Binder variants against a methyltransferase FkbM domain-containing protein

The starting design was a 71-residue minibinder that laid its first strand alongside a strand of its target, a methyltransferase FkbM domain-containing protein.

Target sequence: MERNDKLKRLEYWVKARIGKIAFIDVEEKRAKEWYGNGYGGFYVDPSLVPDNAIVYSFGIGEDISFDKAIIAKHGSKVFGFDPTPKSINYVRNNETPEQFYFHPYGLGEKTEMVTFHLPKNKDHVSGSVYDHSLVNEKDSVEVLLKDFNEIVKDLGHTHIDVLKMDIEGSEYVVMDGILNSGIPIKQILVETHERFFENGKERGKKFFKQLHDHGYRIFAISDTYQEISLVKSH

Starting binder: DGPPAVIIFDKEDGLSVVAVIVTSNGLDVEEAPLDEDLYEEFRKAARKAKSREELDKAINDLVSKVPGLKN

In silico complex, binder last:
């Protein structure tokens, strides 16, 4: 934790008071270690990561440094999920550890194909996934999402040791299904996206209340206050 | 393991479908043009699907009918 924690906490507290973000604080002191690169990782309690740990990593983008770190330190099996063309291209074009099992679909409230529009600056427009970029508002891409219970059933797991989530605002709609699945999860690591929503503070409050009501306690918070680590205490 | 994952691009210059198969050696990715009538057939089946098995069937049917995609 940085020497200026009190100053950063004051800045964070002010933002929460003026309605920008939900107020959060560490609720349970635990051992913690940062896994991943300096900008895209999460705090983990390594004492709670067993040998042969089952790790789910939702939303990998183009950075698996967290996934590599937890594999290297514990010999974990990491199941990575991302439906996007950019992540699929990344995994296709780069070496990944043997214990990293990529799945080209995302986490959703239900199993379905979903459509989104991704307006971008003009780029190369070719007929292959390797060069695809959306160049106008009428262009769309459809990708596969699966609900949490289907994912766990397909993989044959009955528990998860670490669940990491960075899914660009979908965390607020999928967490209820995860928490009510009956699947035990020891640590939940989430990047929050309150800033994406008009009612972000209310979403954040509800989100952390759900986690608290299901026995989760915050044990670590990143310097940006966006990467939150929780442990199942009950 | 069920069907490949599919991605459908609907752009001004046409429809295309990408099939992604996870293998022991990595990802096997195939892309092909998608006929508009076949796309509408898929969309109808996918919209009607009420289970993973029904969606898997719709995806498998699509992939089997697109020239240039692997099974």
């Amino acid at each position: 934790m940085e020497r200026n924690d009190k100053l950063k906490r004051l800045e964070y507290w002010v933002k929460a008071r003026i309605g920008k973000i939900a107020f959060i604080d560490v609720e349970e002191k635990r051992a913690k270690e940062w896994y991943g690169n300096g900008y895209g990782g999460f705090y983990v309690d390594p004492s709670l990561v067993p040998d042969n740990a089952i790790v789910y990593s939702f939303g990998i983008g183009e950075d698996i440094s967290f996934d590599k770190a937890i594999i290297a330190k514990h010999g974990s099996k990491v199941f990575g999920f991302d439906p996007t063309p950019k992540s699929i291209n990344y995994v296709r074009n780069n070496e990944t550890p043997e214990q990293f099992y990529f799945h080209p679909y995302g986490l959703g409230e239900k199993t379905e194909m979903v459509t989104f529009h991704l307006p971008k600056n003009k780029d190369h427009v070719s007929g292959s996934v390797y060069d695809h970029s959306l160049v106008n508002e009428k262009d769309s891409v459809e990708v596969l999402l699966k609900d949490f219970n289907e994912i766990v059933k397909d993989l044959g797991h009955t528990h998860i040791d670490v669940l990491k989530m960075d899914i660009e605002g979908s965390e607020y709609v999928v967490m209820d299904g995860i928490l009510n699945s009956g699947i035990p999860i020891k640590q939940i690591l989430v990047e929050t996206h309150e800033r994406f929503f008009e009612n972000g503070k209310e979403r954040g409050k509800k989100f952390f209340k759900q986690l608290h009501d299901h026995g989760y306690r915050i044990f670590a918070i990143s310097d940006t206050y966006q990467e939150i680590s929780l442990v199942k205490s009950h | 393991d069920g069907p490949p994952a599919v991605i459908i691009f609907d752009k001004e210059d046409g429809l295309s479908v990408v099939a992604v198969i996870v293998t022991s050696n990595g990802l096997d990715v195939e892309e092909a043009p998608l006929d508009e009538d076949l796309y509408e057939e898929f969309r109808k089946a996918a919209r009607k699907a009420k289970s993973r098995e029904e969606l898997d069937k719709a995806i498998n049917d699509l992939v089997s009918k697109v020239p240039g995609l692997k099974n």

Binder I8 and D10 made backbone hydrogen bonds with target E142 and S140. Nearby, nonpolar side chains from the binder's three strands covered target P85, I88, P104, V141 and V143, while its helices reached target M113, E142, E150 and D154. All structures and outcomes here were computed, and none was confirmed by experiment.

1. The E31D mutant was predicted to lose affinity relative to the start. Neither glutamate nor the shorter aspartate at this position in the binder's third strand kept a lasting contact with the target, so the contacts did not explain the loss. E31 stayed.

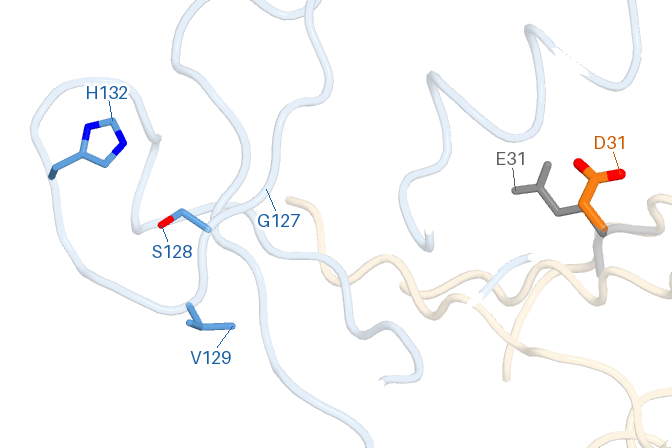
E31D near target G127, S128, V129 and H132, with the old side chain gray, the new one orange and target residues blue. The close-ups each come from a single predicted structure, whose polar contacts are dashed; the description keeps to bonds found in a majority of the models.

2. The K11G mutant, modelled with the target, appeared to be a weaker binder. In the first strand, lysine had rested against target D139, whereas glycine only grazed target K138 and D139. Losing the side chain probably cost packing and loosened the strand. The edit was dropped.

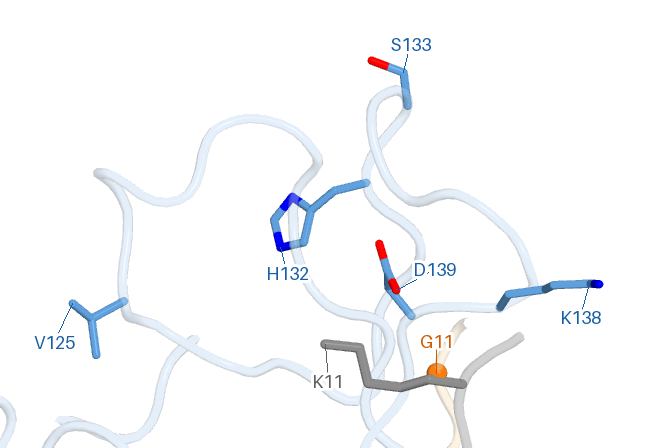
K11G beside target H132, S133, K138 and D139.

3. Carrying D10V, the binder was expected to attach far less firmly. Aspartate had paired through its backbone with target S140, but the mutant could not be placed reliably on the target. Valine has the same backbone groups, so that bond did not explain the result; a branched, nonpolar side chain may have been unsuitable here. The start remained the best design so far.

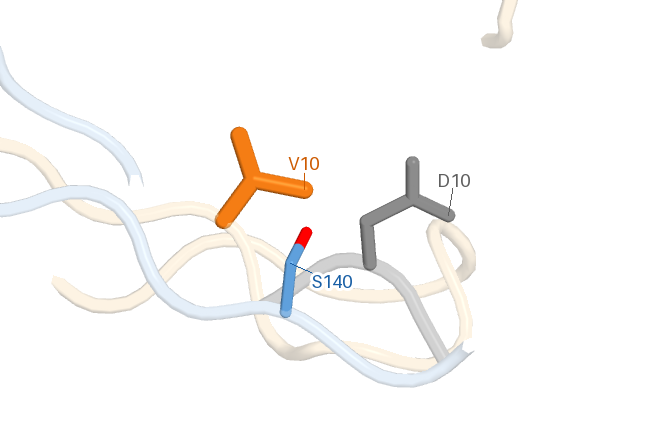
D10V laid onto the earlier design's pose, with target S140.

4. When I7L was applied, predicted binding strengthened greatly. Isoleucine in the first strand had touched target P85, I88 and V143. Leucine kept these partners and added target V141, while binder F9 reached target L118. Branching farther from the backbone probably let the same nonpolar bulk fit this patch better. I7L was carried forward.

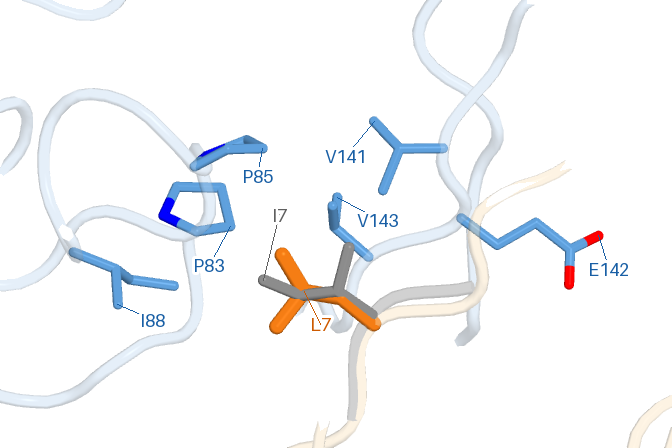
I7L among target P85, I88, V141 and V143.

5. The I8E mutant, built on I7L, lost much of its computed affinity. Isoleucine had been hydrogen-bonded to the backbone of target E142; with glutamate, no dependable arrangement of the complex emerged. Placing one acid opposite another may have disrupted the strand pairing. I8 was retained.

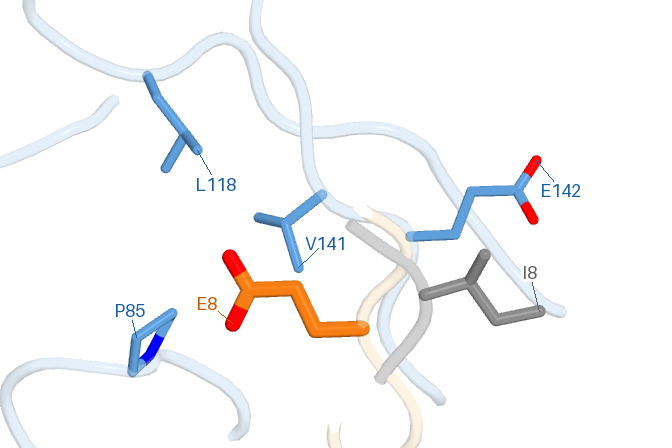
I8E laid onto the earlier design's pose, with target P85, L118, V141 and E142.

6. In the modelled complex, V20I seemed to make a weaker binder. Both side chains lay against target I88 and P104 from the binder's second strand. The unchanged partners offered no clear explanation, although the extra carbon may have crowded an already filled space. Valine stayed.

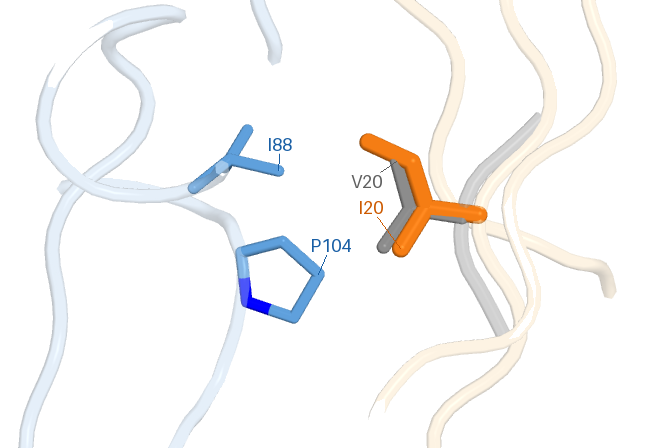
V20I next to target I88 and P104.

7. With F9R, the binder was predicted to hold the target much less firmly. The ring had extended from the first strand onto target P85, L118 and V141, but arginine merely brushed target S140 and V141. Binder I8 gained packing against target E142, and binder L27 lost its contact with target R92. A charged group was probably costly beside this nonpolar patch. The edit was discarded.

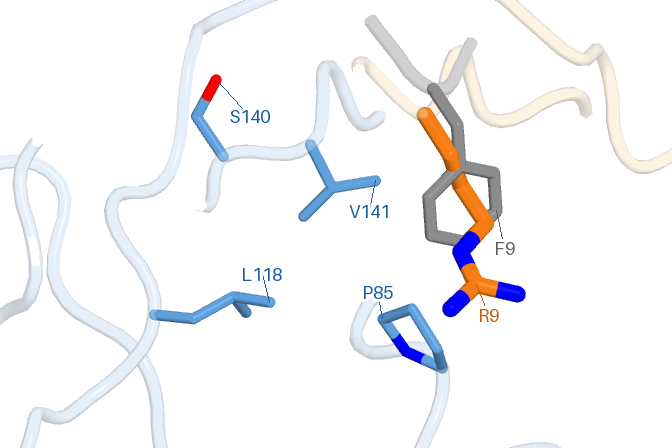
F9R with target P85, L118, S140 and V141.

8. Once D10K was introduced, computed binding strengthened. The backbone bond to target S140 persisted, and packing appeared between binder R52 and target D154 and between binder I59 and target L144. A long, positive side chain plausibly suited the stretch bearing target D139 and E142 better than aspartate or valine had. The best design so far became I7L/D10K.

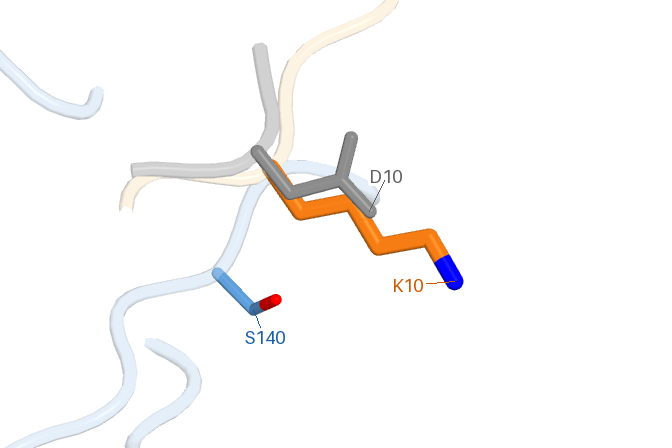
D10K alongside target S140.

9. The P4M mutant roughly kept its predicted affinity. Proline, in the loop before the first strand, had no stable target partner, whereas methionine lay across target H103, P104 and Y105. Meanwhile, binder A5 gained contact with target L144 and binder I59 lost it. The added packing brought no evident net benefit, and P4M was not kept.

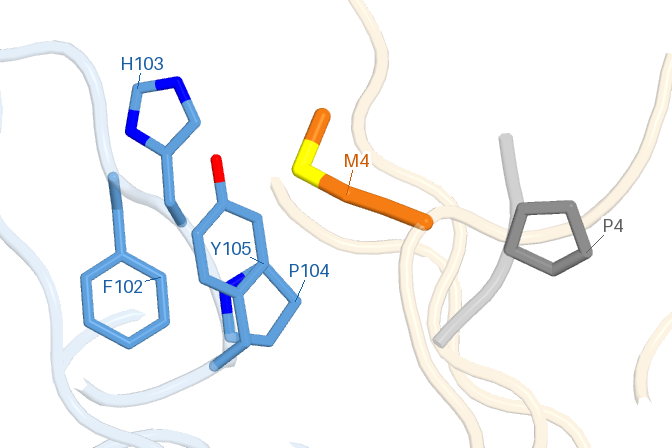
P4M near target F102, H103, P104 and Y105.

10. The A5V mutant, modelled on the target, looked like a stronger binder. At the beginning of the first strand, alanine had touched target P104; valine spanned target P104 and L144. Filling this nonpolar gap apparently outweighed the contacts lost between binder V6 and target M113 and between binder I59 and target L144. A5V joined the retained edits.

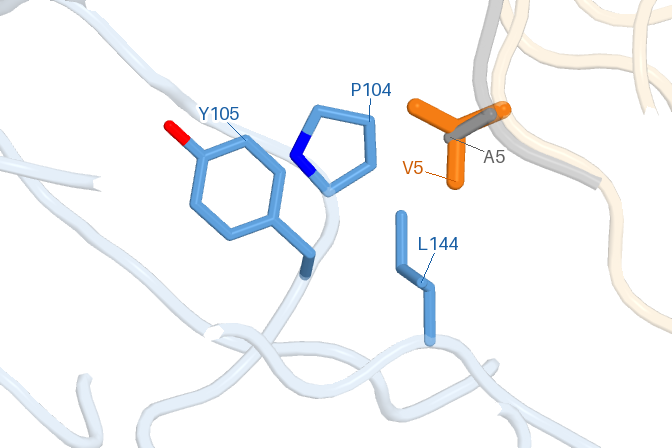
A5V with target P104, Y105 and L144.

11. Bearing E12D, the binder was expected to attach about as firmly as before. Glutamate, in the loop after the first strand, had made a backbone hydrogen bond to target D139. Aspartate instead left its negative charge near that acid, while binder R52 no longer sat close to the positive target K146. These changes may have offset each other. E12 remained.

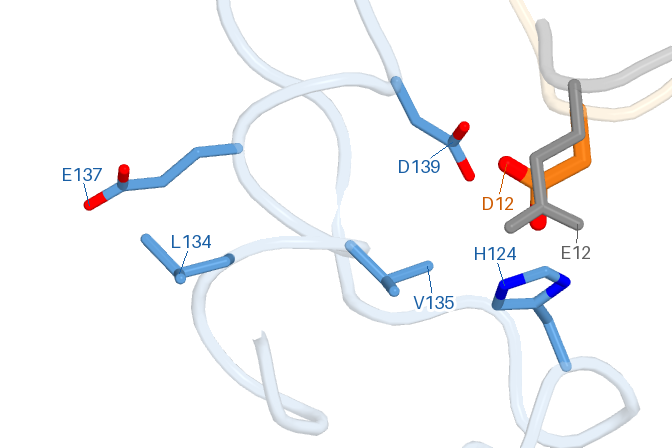
E12D near target L134, V135, E137 and D139.

12. When F9I was applied, predicted binding persisted almost unchanged. Isoleucine gave up the ring's packing on target P85, L118 and V141 and only skimmed target S140 and V141, while binder I8 settled against target E142. Arginine had shifted these contacts similarly yet fared far worse, which suggested that nonpolar character mattered more than the ring itself. F9 was kept.

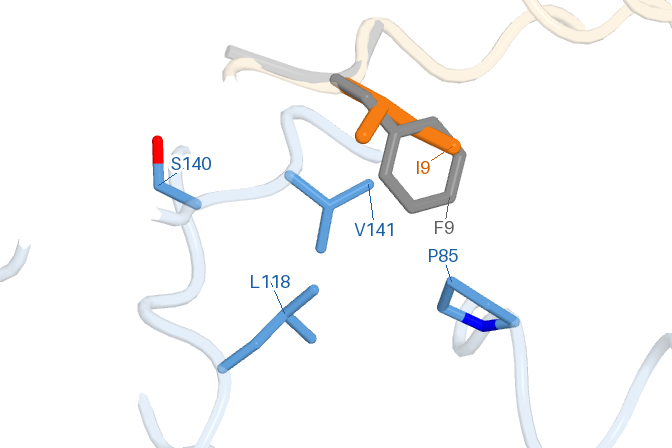
F9I beside target P85, L118, S140 and V141.

13. The R52S mutant gained predicted affinity. In the second helix, arginine had formed salt bridges with target E150 and D154 but lay near the like charge of target K146. Serine hydrogen-bonded to K146 and D154 and still touched E150, while binder L55 gained contact with target L144. A small, neutral polar group probably suited this mixture of charges better. The edit was carried forward.

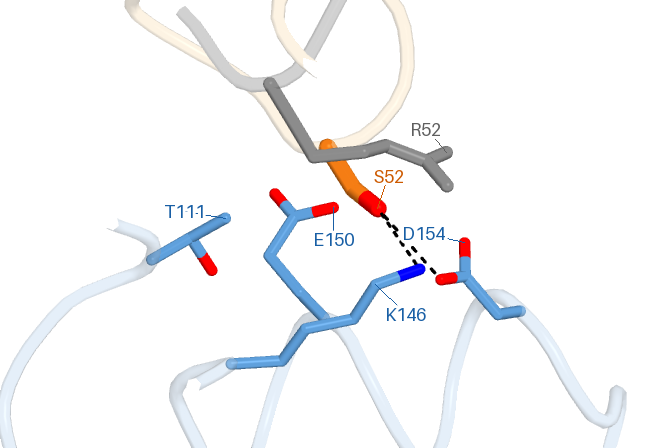
R52S among target T111, K146, E150 and D154.

14. Modelled in the complex, the F42G mutant appeared to bind more weakly. Phenylalanine in the first helix had leaned on target M113, and glycine had no steady partner. Elsewhere, binder E53 formed a salt bridge with target K153 but approached the like charge of target E150. Removing the ring likely cost nonpolar packing and may have destabilized the helix. F42 stayed.

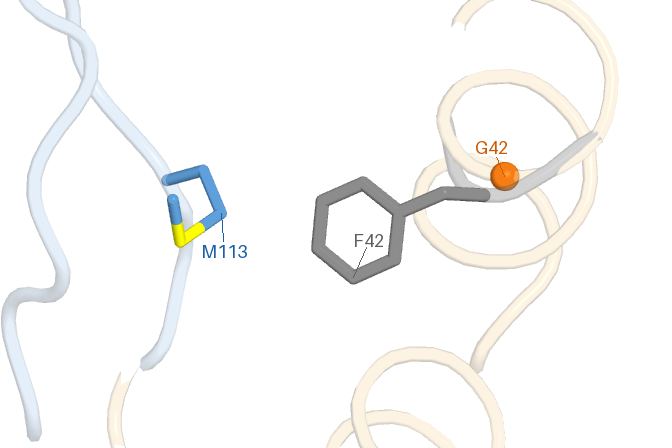
F42G with target M113.

15. Carrying L27Y, the binder was predicted to attach less firmly. From the third strand, leucine had nestled against target I88, V91, R92 and F102; tyrosine retained only V91 and F102. Binder E53 again paired with target K153 while nearing target E150. The larger, rigid ring presumably fitted this surface less closely, and leucine was retained.

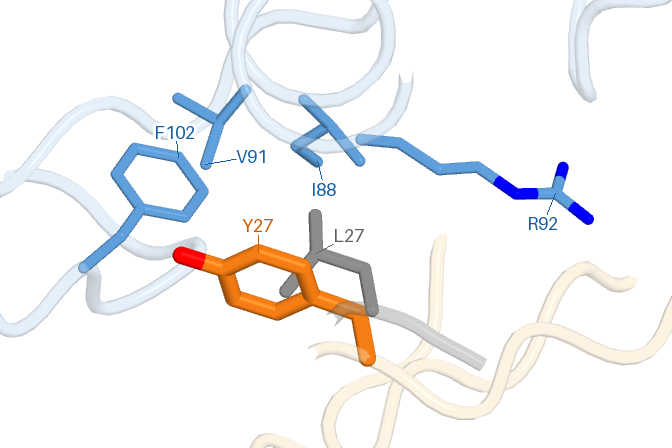
L27Y next to target I88, V91, R92 and F102.

16. With K10R in place, computed binding stayed about the same. Lysine had by now acquired a salt bridge with target E142. Arginine lacked it but preserved the backbone bond to target S140, and binder K11 gained packing on target H132 and a hydrogen bond to the backbone of target S133. Either long, basic residue seemed to serve, and K10 was kept.

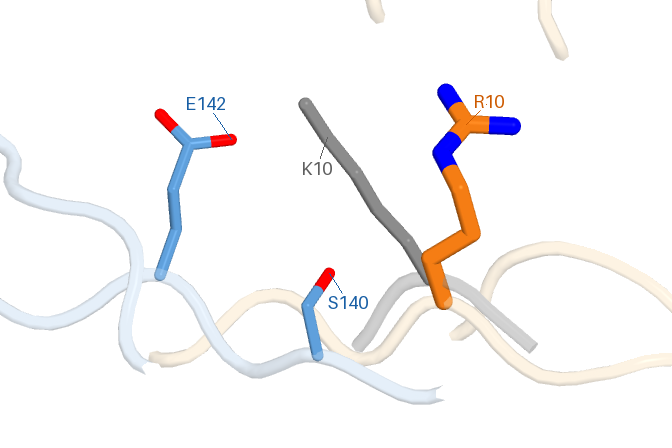
K10R alongside target S140 and E142.

The best design overall was A5V/I7L/D10K/R52S. It was predicted to bind far better than the start, and its interface was modelled with confidence.

Final binder: DGPPVVLIFKKEDGLSVVAVIVTSNGLDVEEAPLDEDLYEEFRKAARKAKSSEELDKAINDLVSKVPGLKN

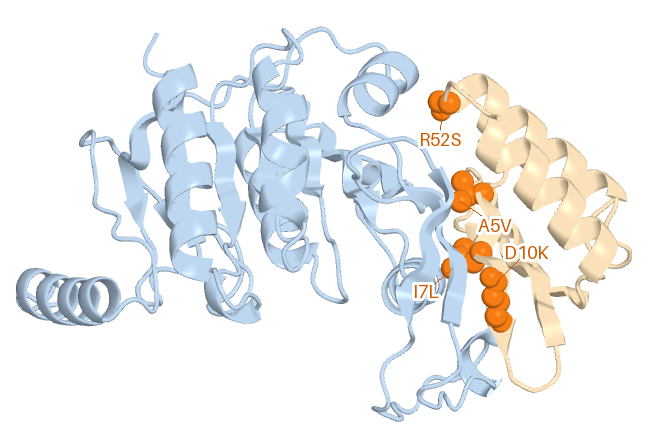
The whole final complex, with the target pale blue, the binder pale orange and the side chains of A5V/I7L/D10K/R52S as orange spheres.

Taken together, the predictions favored a binder strand paired through positions 8 and 10 with target E142 and S140, supported by closely fitted nonpolar side chains. On the binder, that meant valine at 5 against target P104 and L144, leucine at 7 over target P85, I88, V141 and V143, and phenylalanine or isoleucine at 9. Valine at 20, leucine at 27 and phenylalanine at 42 completed the packing. At the polar margins, they favored lysine or arginine at binder position 10, lysine at 11 beside target D139, and a small hydrogen-bonding serine at 52 near target K146 and D154.

The predictions argued against an acid at binder position 8, arginine at 9, valine or aspartate at 10, glycine at 11 or 42, the larger residues tried at 20 and 27 and, for no evident reason, aspartate at 31.